# Nanobody variants against a dioxygenase ferredoxin subunit

The target was the 3-phenylpropionate/trans-cinnamate dioxygenase ferredoxin subunit.

Target sequence: MKVKLFESQAKAKEVLNDNEPRLVRAEGKEICIVRKGERIFAFQDACAHMGENLHKGKTNYLNEIVCPLHTYRFNMKTGEEAEQRCKSLKVYDIITDSEGIHLEI

Starting nanobody (VHH), numbered sequentially along the chain: QVQLQESGGGLVQPGGSLRLSCAASGYDSSYLFQNWVRQAPGEGREWVSGIFWRTGITYYADSVKGRFTIARDNVKNTLYLLMDSLKSDDTAVYYCARSRFIIDGRIEFDYWGQGTQVTVSS

Computed backbone of the complex, before any changes:
């Protein structure tokens, strides 16, 4: 199922600050999204270690989301934890087309 | 484009009940979060309730929780707000509004109806 998040890159930049994690709720799912330039990453908001809200965390220069509770680091593209200490995050596809920027859920 | 039209407003005594309806014309699968928003005289708009159309998952403002019920009819493409135990504070123009998702507890509304007046007065 495809959910249109933004009608354009300009709208995405207006709504999302660079490197600032945000919580999106769509169709019963809680999804953390992060914009880096024109890239948008989307992944489960619940940390795979202890379920802490990842949108309350921070990003780093390695394109990782850092859990605020125990500082586990997950690659935002793949969902993989940096040291394979826990399960990977579910990641969601972002699709850009002539109608906008969409979240595939 | 989607066009939204509310109905079912009116004058009711405190403690009474009303059912609001929002009929939609046109189709747009991108607008799956459907909402009621109200505006009391001289006030800003207050979000009341929302429902994710596909899953049926519902949300309510604290001010109406336990008294109001949001519902949908997929066949008629109609959104409802069942209002019970009405209070004078519920007096407002009620709008239906559509959005695609919720971000950080904020809802961006892309389409609005014309509104229907609800007056709760003895």
């Amino acid at each position: 199922m495809k959910v249109k998040l933004f009608e354009s890159q300009a709208k995405a930049k207006e709504v999302l600050n660079d490197n600032e994690p945000r919580l999106v709720r769509a169709e019963g799912k809680e999804i953390c999204i992060v914009r880096k330039g024109e890239r948008i990453f989307a992944f489960q908001d619940a940390c795979a270690h202890m379920g802490e809200n990842l949108h309350k965390g921070k990003t780093n220069y390695l394109n990782e989301i850092v859990c605020p509770l125990h500082t586990y680091r997950f690659n935002m593209k793949t969902g993989e934890e940096a040291e394979q200490r826990c399960k990977s995050l579910k990641v969601y596809d972002i699709i850009t087309d002539s109608e906008g920027i969409h979240l595939e859920i | 484009q989607v066009q939204l039209q509310e109905s079912g407003g009116g004058l009711v005594q405190p403690g009474g009940s009303l059912r609001l309806s929002c009929a939609a014309s046109g189709y747009d699968s991108s607008y799956l979060f459907q909402n009621w928003v109200r505006q009391a005289p001289g006030e800003g708009r207050e979000w009341v309730s929302g429902i994710f159309w596909r899953t049926g998952i519902t949300y309510y403002a604290d001010s109406v929780k336990g008294r109001f019920t949001i519902a949908r009819d997929n066949v008629k493409n109609t959104l409802y707000l069942l209002m019970d135990s009405l209070k004078s504070d519920d007096t407002a123009v009620y709008y239906c509004a559509r959005s695609r998702f919720i971000i950080d507890g904020r809802i961006e509304f892309d389409y609005w109806g014309q509104g229907t007046q609800v007056t709760v007065s003895s």

All complexes were modeled, so the structures and binding outcomes are predictions rather than measurements.

## CDR2 and the CDR3 contact surface

The first mutant, T55R in CDR2, ranked worse than the starting design, which remained the template. Thr55 had rested against the target's Glu27 and hydrogen-bonded to it. With arginine there was no reliable model of the complex. A positive charge might have suited Glu27, but the long side chain probably could not reproduce threonine's close fit.

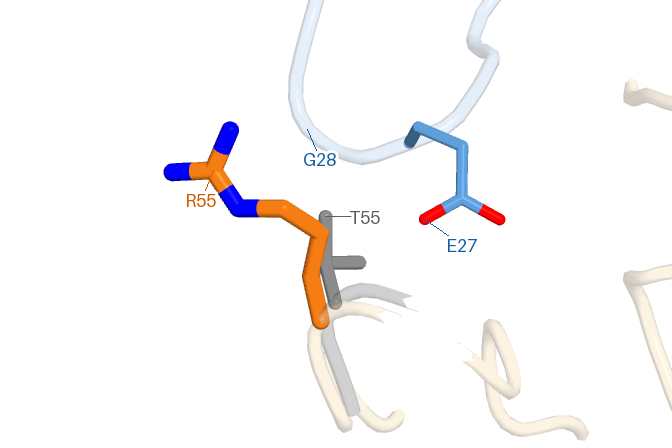
T55R beside target Glu27 and Gly28, with the old side chain in gray, the new one in orange and target residues in blue. Throughout, dashed lines are the polar contacts of just the one model drawn; some don't hold up in repeat predictions, and the text doesn't count them.

With E108L in CDR3, computed binding went up, and this mutant became the template. Glu108 had formed a salt bridge with the target's Lys11, whereas leucine lay against Val15 in the same helical stretch. Exposed salt bridges compete with water, so covering a nonpolar side chain may have been worth more.

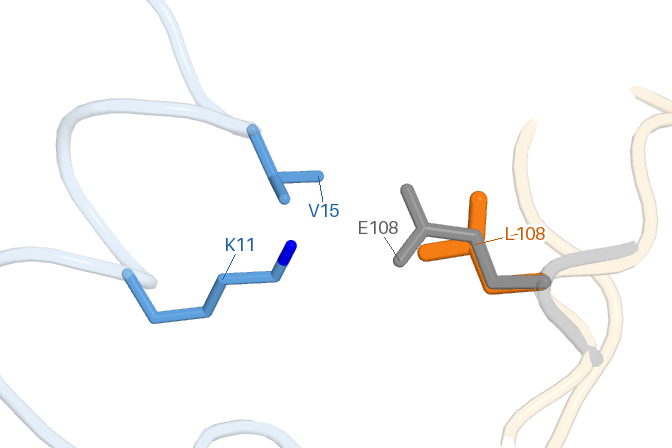
E108L with target Lys11 and Val15.

F101Y, also in CDR3, was predicted to improve binding and was carried forward. The ring still sat on the target's Leu5 and Val24, and the added hydroxyl formed a hydrogen bond to the Leu5 backbone. The gain plausibly came from adding a polar contact while preserving the packing.

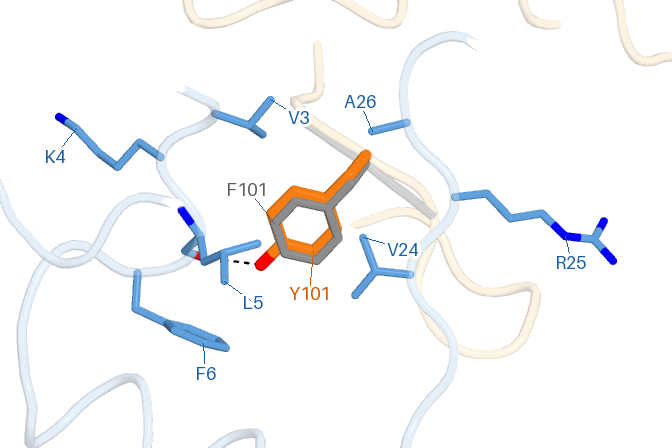
F101Y among target residues Val3 to Phe6 and Val24 to Ala26.

The CDR3 pair I102D and I103W scored far below the template and was dropped. Ile102 had paired backbone to backbone with the target's Arg25 and packed against it, while Ile103 lay on target Arg22 and Val24. The mutant could not be placed with confidence. Aspartate is poorly suited to strands and tryptophan needs much more room, so either could have upset the pairing.

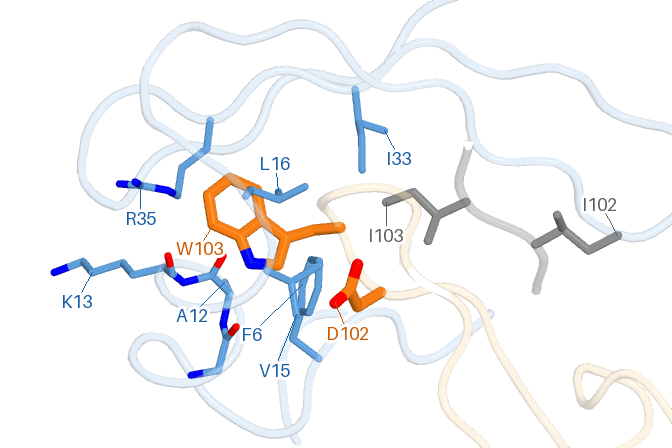
I102D and I103W laid onto the template's pose, with target residues including Phe6, Val15, Leu16 and Ile33.

Combining F52H in CDR2 with I103L in CDR3 sent computed binding down, leaving the template as it was. Phe52 had covered the target's Ala26 and Glu27, but histidine only grazed Glu27. Leu103 kept its contact with target Arg22 and lost Val24. The binder's Arg54 also left target Met1 and Glu27. New packing by binder Phe33, Tyr59 and Asp104 apparently did not compensate, and neither change could be blamed alone.

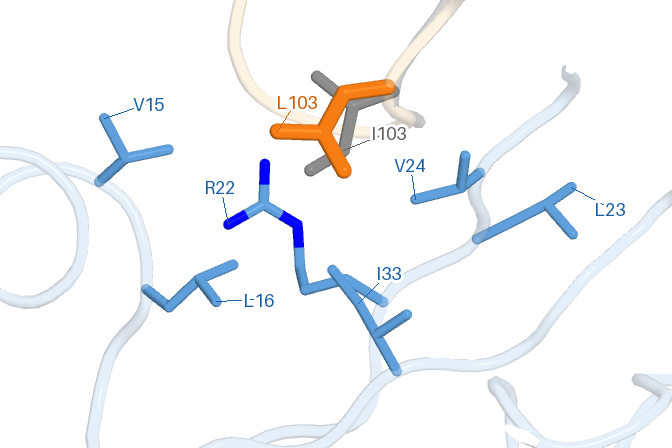
I103L near target Arg22, Leu23 and Val24.

F52D with R54N, both in CDR2, ranked worse and was not kept. Aspartate put a negative charge near the target's Glu27, where the ring had packed. Asn54 found no lasting partner, whereas arginine had touched target Met1 and Glu27, and binder Thr55 lost its hold on Glu27 too. Repulsion and lost packing may together have loosened CDR2 from this loop.

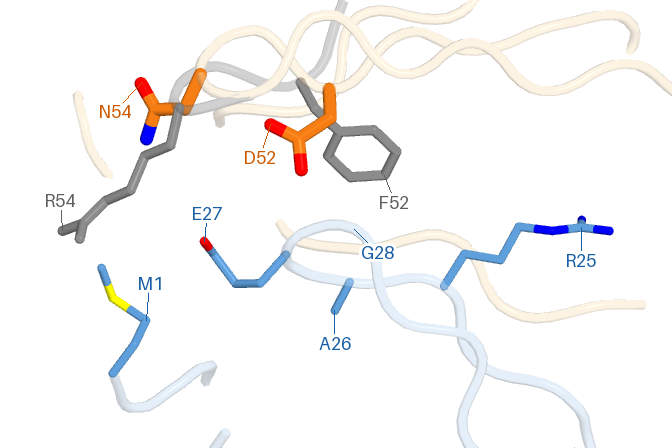
F52D and R54N with target Met1 and Arg25 to Gly28.

Y101V was predicted to impair binding severely, so the template retained tyrosine. That ring had spanned the target's Leu5 and Val24, with its hydroxyl bonded to the Leu5 backbone. The valine mutant gave no trustworthy arrangement to inspect, but the side chain was probably too short to bridge these strands.

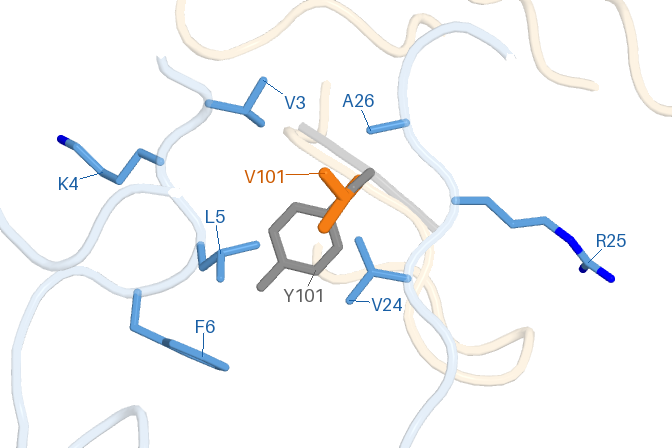
Y101V with target Leu5, Val24 and their neighbors.

## CDR1, CDR2 and the target's Arg22 to Gly28 segment

F33Y in CDR1 together with D104E in CDR3 scored above the template and replaced it. Phe33 had made no lasting contact, but Tyr33 lay against the target's Arg25 and Ala26 and hydrogen-bonded to the backbone of Ala26, Glu27 and Gly28. Glu104 preserved the backbone pairing with target Leu23, while its salt bridge went to Arg25 in place of Arg22. Nearby, binder Arg54 gained a salt bridge to target Glu27, and binder Tyr59 settled against target Arg25. Either change could have supplied the benefit.

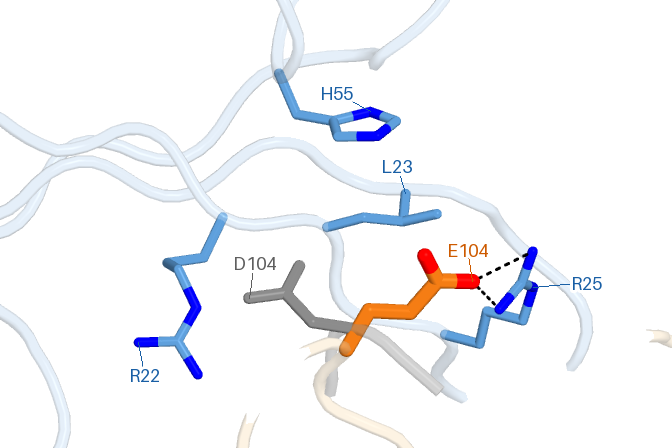
D104E with target Arg22, Leu23, Arg25 and His55.

F52H on its own lowered computed binding and was set aside. Phe52 had by now been resting on the target's Glu27 and Gly28, and histidine held neither. Binder Tyr33 also lost its hydrogen bonds to those residues and its packing on target Ala26. This suggested that the larger, less polar phenyl ring both covered the loop and helped seat the tyrosine.

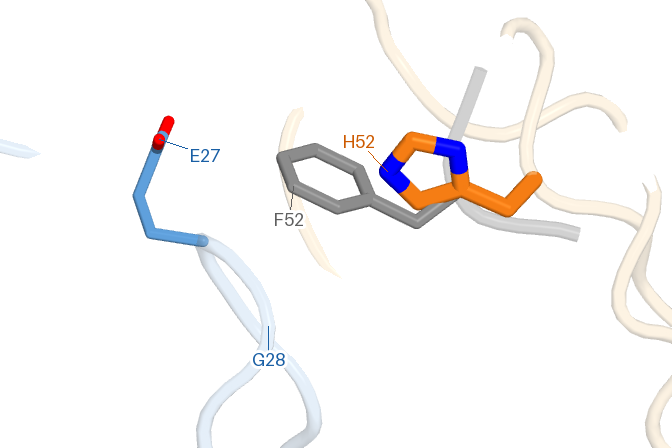
F52H beside target Glu27 and Gly28.

The Y33T mutant ranked worse, and the template stood. Threonine made no persistent contact with the target's Arg25 to Gly28 stretch, presumably because its hydroxyl sat too close to the binder's main chain to reach. Binder Phe52 and Ile57 picked up some packing there, but Glu104 lost its salt bridge to target Arg25.

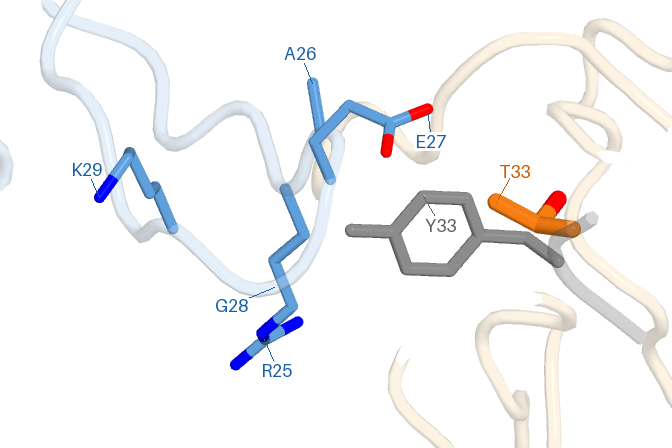
Y33T facing target Arg25 to Lys29.

With Y33R and R54Y, computed binding went down steeply, and both were discarded. The pair removed the tyrosine that had bonded to the target's loop backbone and the arginine that had paired with target Glu27. No dependable complex emerged, so the new side chains could not be assessed. The ring and the positive charge did not appear able to trade places.

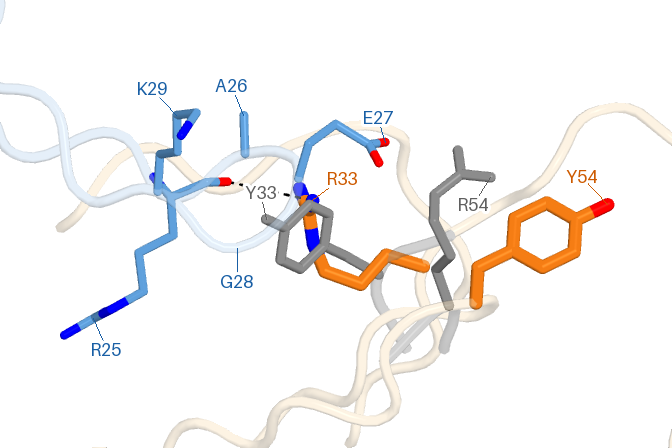
Y33R and R54Y with target Arg25 to Lys29.

Y101F with E104R ranked better and became the template. Phe101 gave up the hydrogen bond to the target's Leu5 but kept the packing on Val3, Leu5, Val24 and Ala26. Arg104 retained the backbone bonds to target Arg22 and Leu23 and lost the salt bridge to Arg25. These contacts did not explain the gain, particularly as tyrosine had earlier outranked phenylalanine when changed alone.

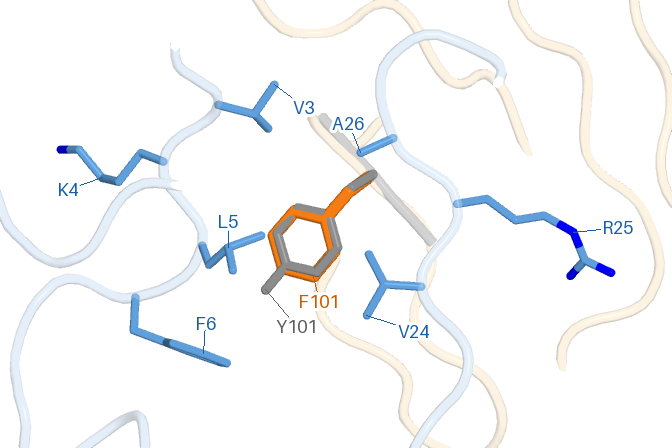
Y101F with target Val3, Leu5, Val24 and Ala26.

Y33K scored far below the template and was not adopted. The model gave no convincing placement for this mutant. Lysine can donate hydrogen bonds, but its flexible, charged chain was probably a poor substitute for a flat ring lying against the target's Ala26 and positively charged Arg25.

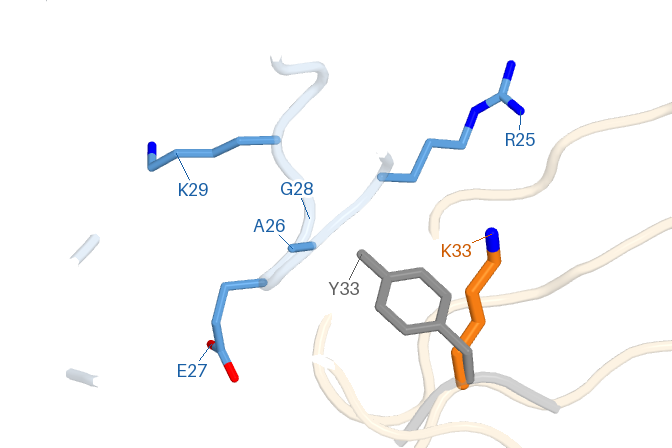
Y33K laid onto the template's pose, beside target Arg25 to Lys29.

R54K and R104E together were predicted to improve binding, and both entered the template. Lys54 maintained the salt bridge to the target's Glu27. Glu104 kept the backbone bonds to target Arg22 and Leu23 and added a hydrogen bond to His55. That bond may have helped, although its effect could not be separated from that of the lysine.

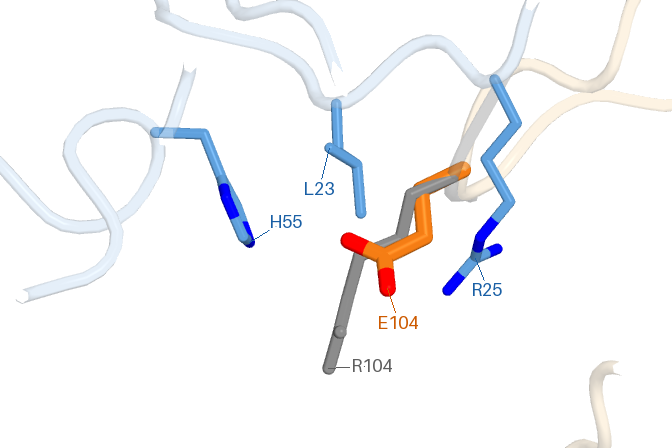
R104E with target Leu23, Arg25 and His55.

## The target's N-terminal strand and the neighboring loop

R100I in CDR3 drove computed binding far down and was not kept. Arg100 had lain along the target's Lys4, hydrogen-bonded to its backbone and formed a salt bridge with Glu7. Isoleucine offered only packing on target Val3. This site seemed to need a long side chain with a charged, hydrogen-bonding tip.

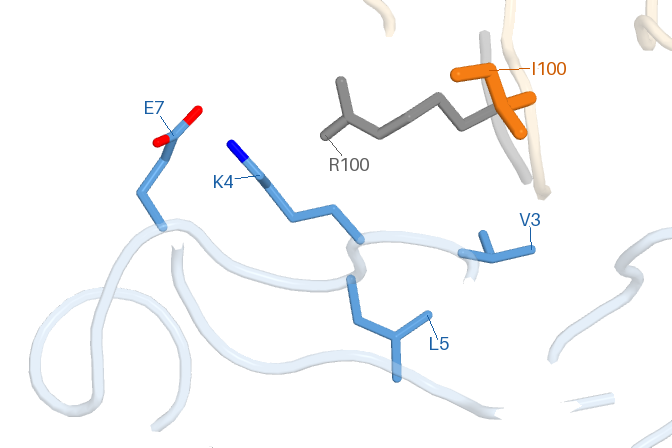
R100I with target Val3, Lys4, Leu5 and Glu7.

The mutant carrying I57V in CDR2 and F101V in CDR3 ranked far worse, so the template was unchanged. Ile57 had only brushed the target's Gly28, and valine made no stable contact. Val101 still touched target Val3 and Ala26 but no longer Leu5 or Val24, and binder Arg100 lost its grip on target Lys4 and Glu7. Given the earlier Y101V result, loss of the ring was the likelier cause, though I57V was never tested alone.

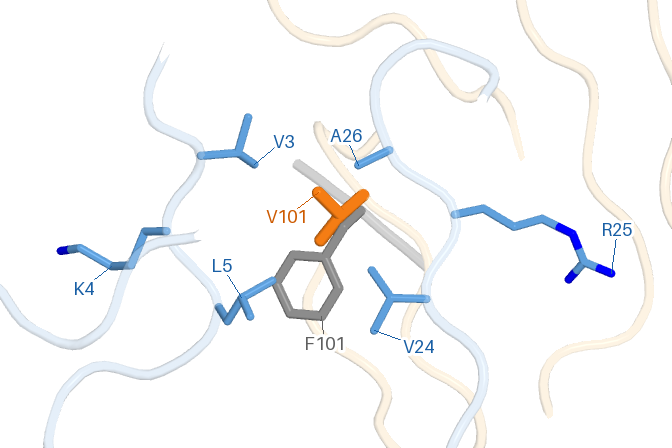
F101V among target Val3 to Leu5 and Val24 to Ala26.

Y33K, tried on the current template, was again predicted to impair binding heavily and was dropped. As before, the complex could not be modeled with confidence. Having Lys54 and Glu104 in the binder apparently did nothing to reduce its reliance on tyrosine's contacts with the target's Arg25 to Gly28.

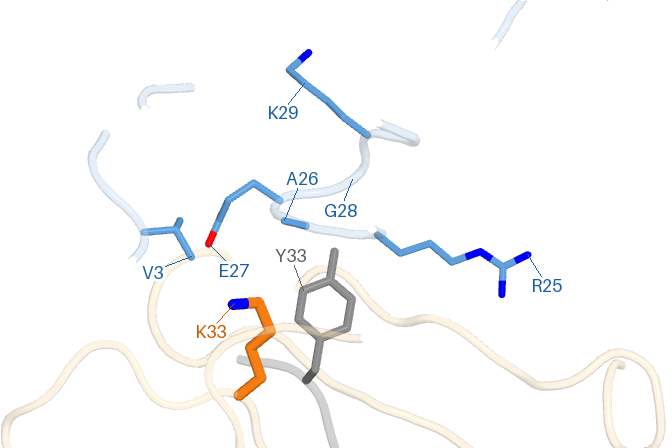
Y33K with target Val3 and Arg25 to Lys29.

Y33N combined with the CDR2 change Y59L scored far below the template, which stayed in place. Leu59 still leaned on the target's Arg25, as tyrosine had, but Asn33 merely skimmed Glu27. Binder Lys54 lost its salt bridge, and Phe101 slipped off target Ala26, despite new contacts from binder Phe52 and Trp53. The pattern pointed toward position 33 without excluding a cost from Y59L.

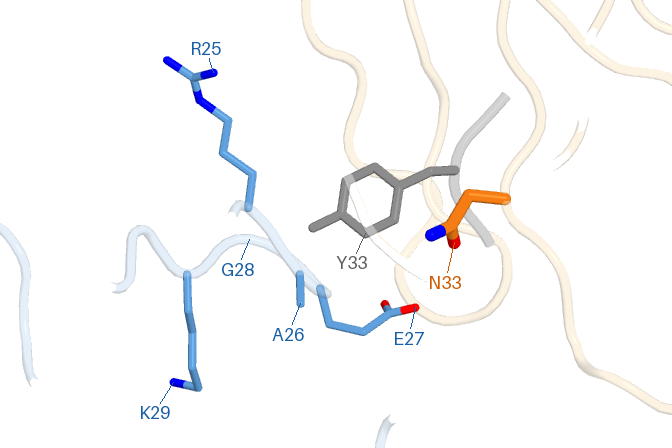
Y33N facing target Arg25 to Lys29.

R100H ranked far worse and was not carried forward. Histidine made only glancing contact with the target's Val3 and Ala26, in place of arginine's bonds to Lys4 and Glu7. Binder Asp110 now sat near the like-charged target Glu7, and binder Glu104 lost its bond to target His55. Short and mostly uncharged, histidine probably lacked the same reach and charge that isoleucine did.

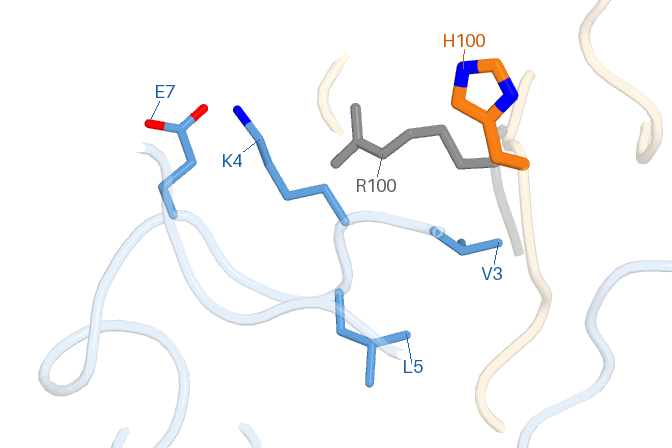
R100H with target Val3, Lys4, Leu5 and Glu7.

## The whole interface

The best design was the template that followed R54K and R104E. It differed from the start by F33Y, R54K, D104E and E108L, ranked far better, and had a confidently modeled interface.

Final sequence: QVQLQESGGGLVQPGGSLRLSCAASGYDSSYLYQNWVRQAPGEGREWVSGIFWKTGITYYADSVKGRFTIARDNVKNTLYLLMDSLKSDDTAVYYCARSRFIIEGRILFDYWGQGTQVTVSS

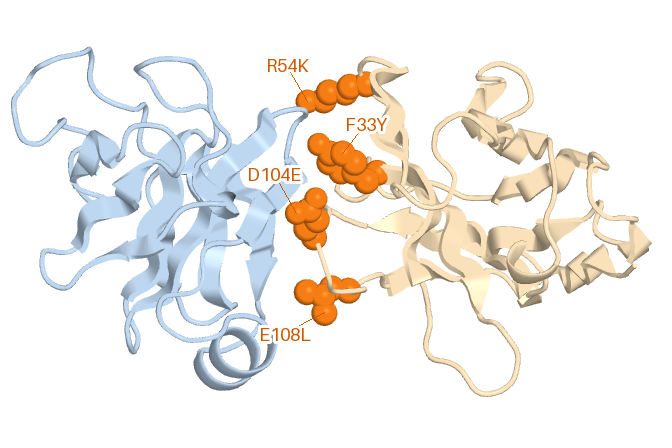
The final complex, with the target in pale blue, the binder in pale orange and side chains that differ from the start as orange spheres.

The predictions favored a binder that held both the target's strands and the loop around its Glu27. At the loop, they preferred tyrosine at binder position 33, with a ring for packing and a hydroxyl able to reach the backbone. Phenylalanine at 52 and threonine at 55 outranked their replacements, and either lysine or arginine at 54 could pair with target Glu27.

Along the strands, they favored the binder's Arg100 for target Lys4 and Glu7, and an aromatic ring at 101 over target Leu5 and Val24. Binder Ile102 and Ile103 supplied backbone pairing and nonpolar packing, though neither was changed alone. Position 104 kept its backbone pairing to target Leu23 with either charge, leaving its side-chain preference unresolved. At 108, leucine against target Val15 was preferred to glutamate.

The predictions argued against short or positively charged side chains at binder position 33, histidine or aspartate at 52, arginine at 55, shorter neutral residues at 100, valine at 101, and aspartate at 102 combined with tryptophan at 103.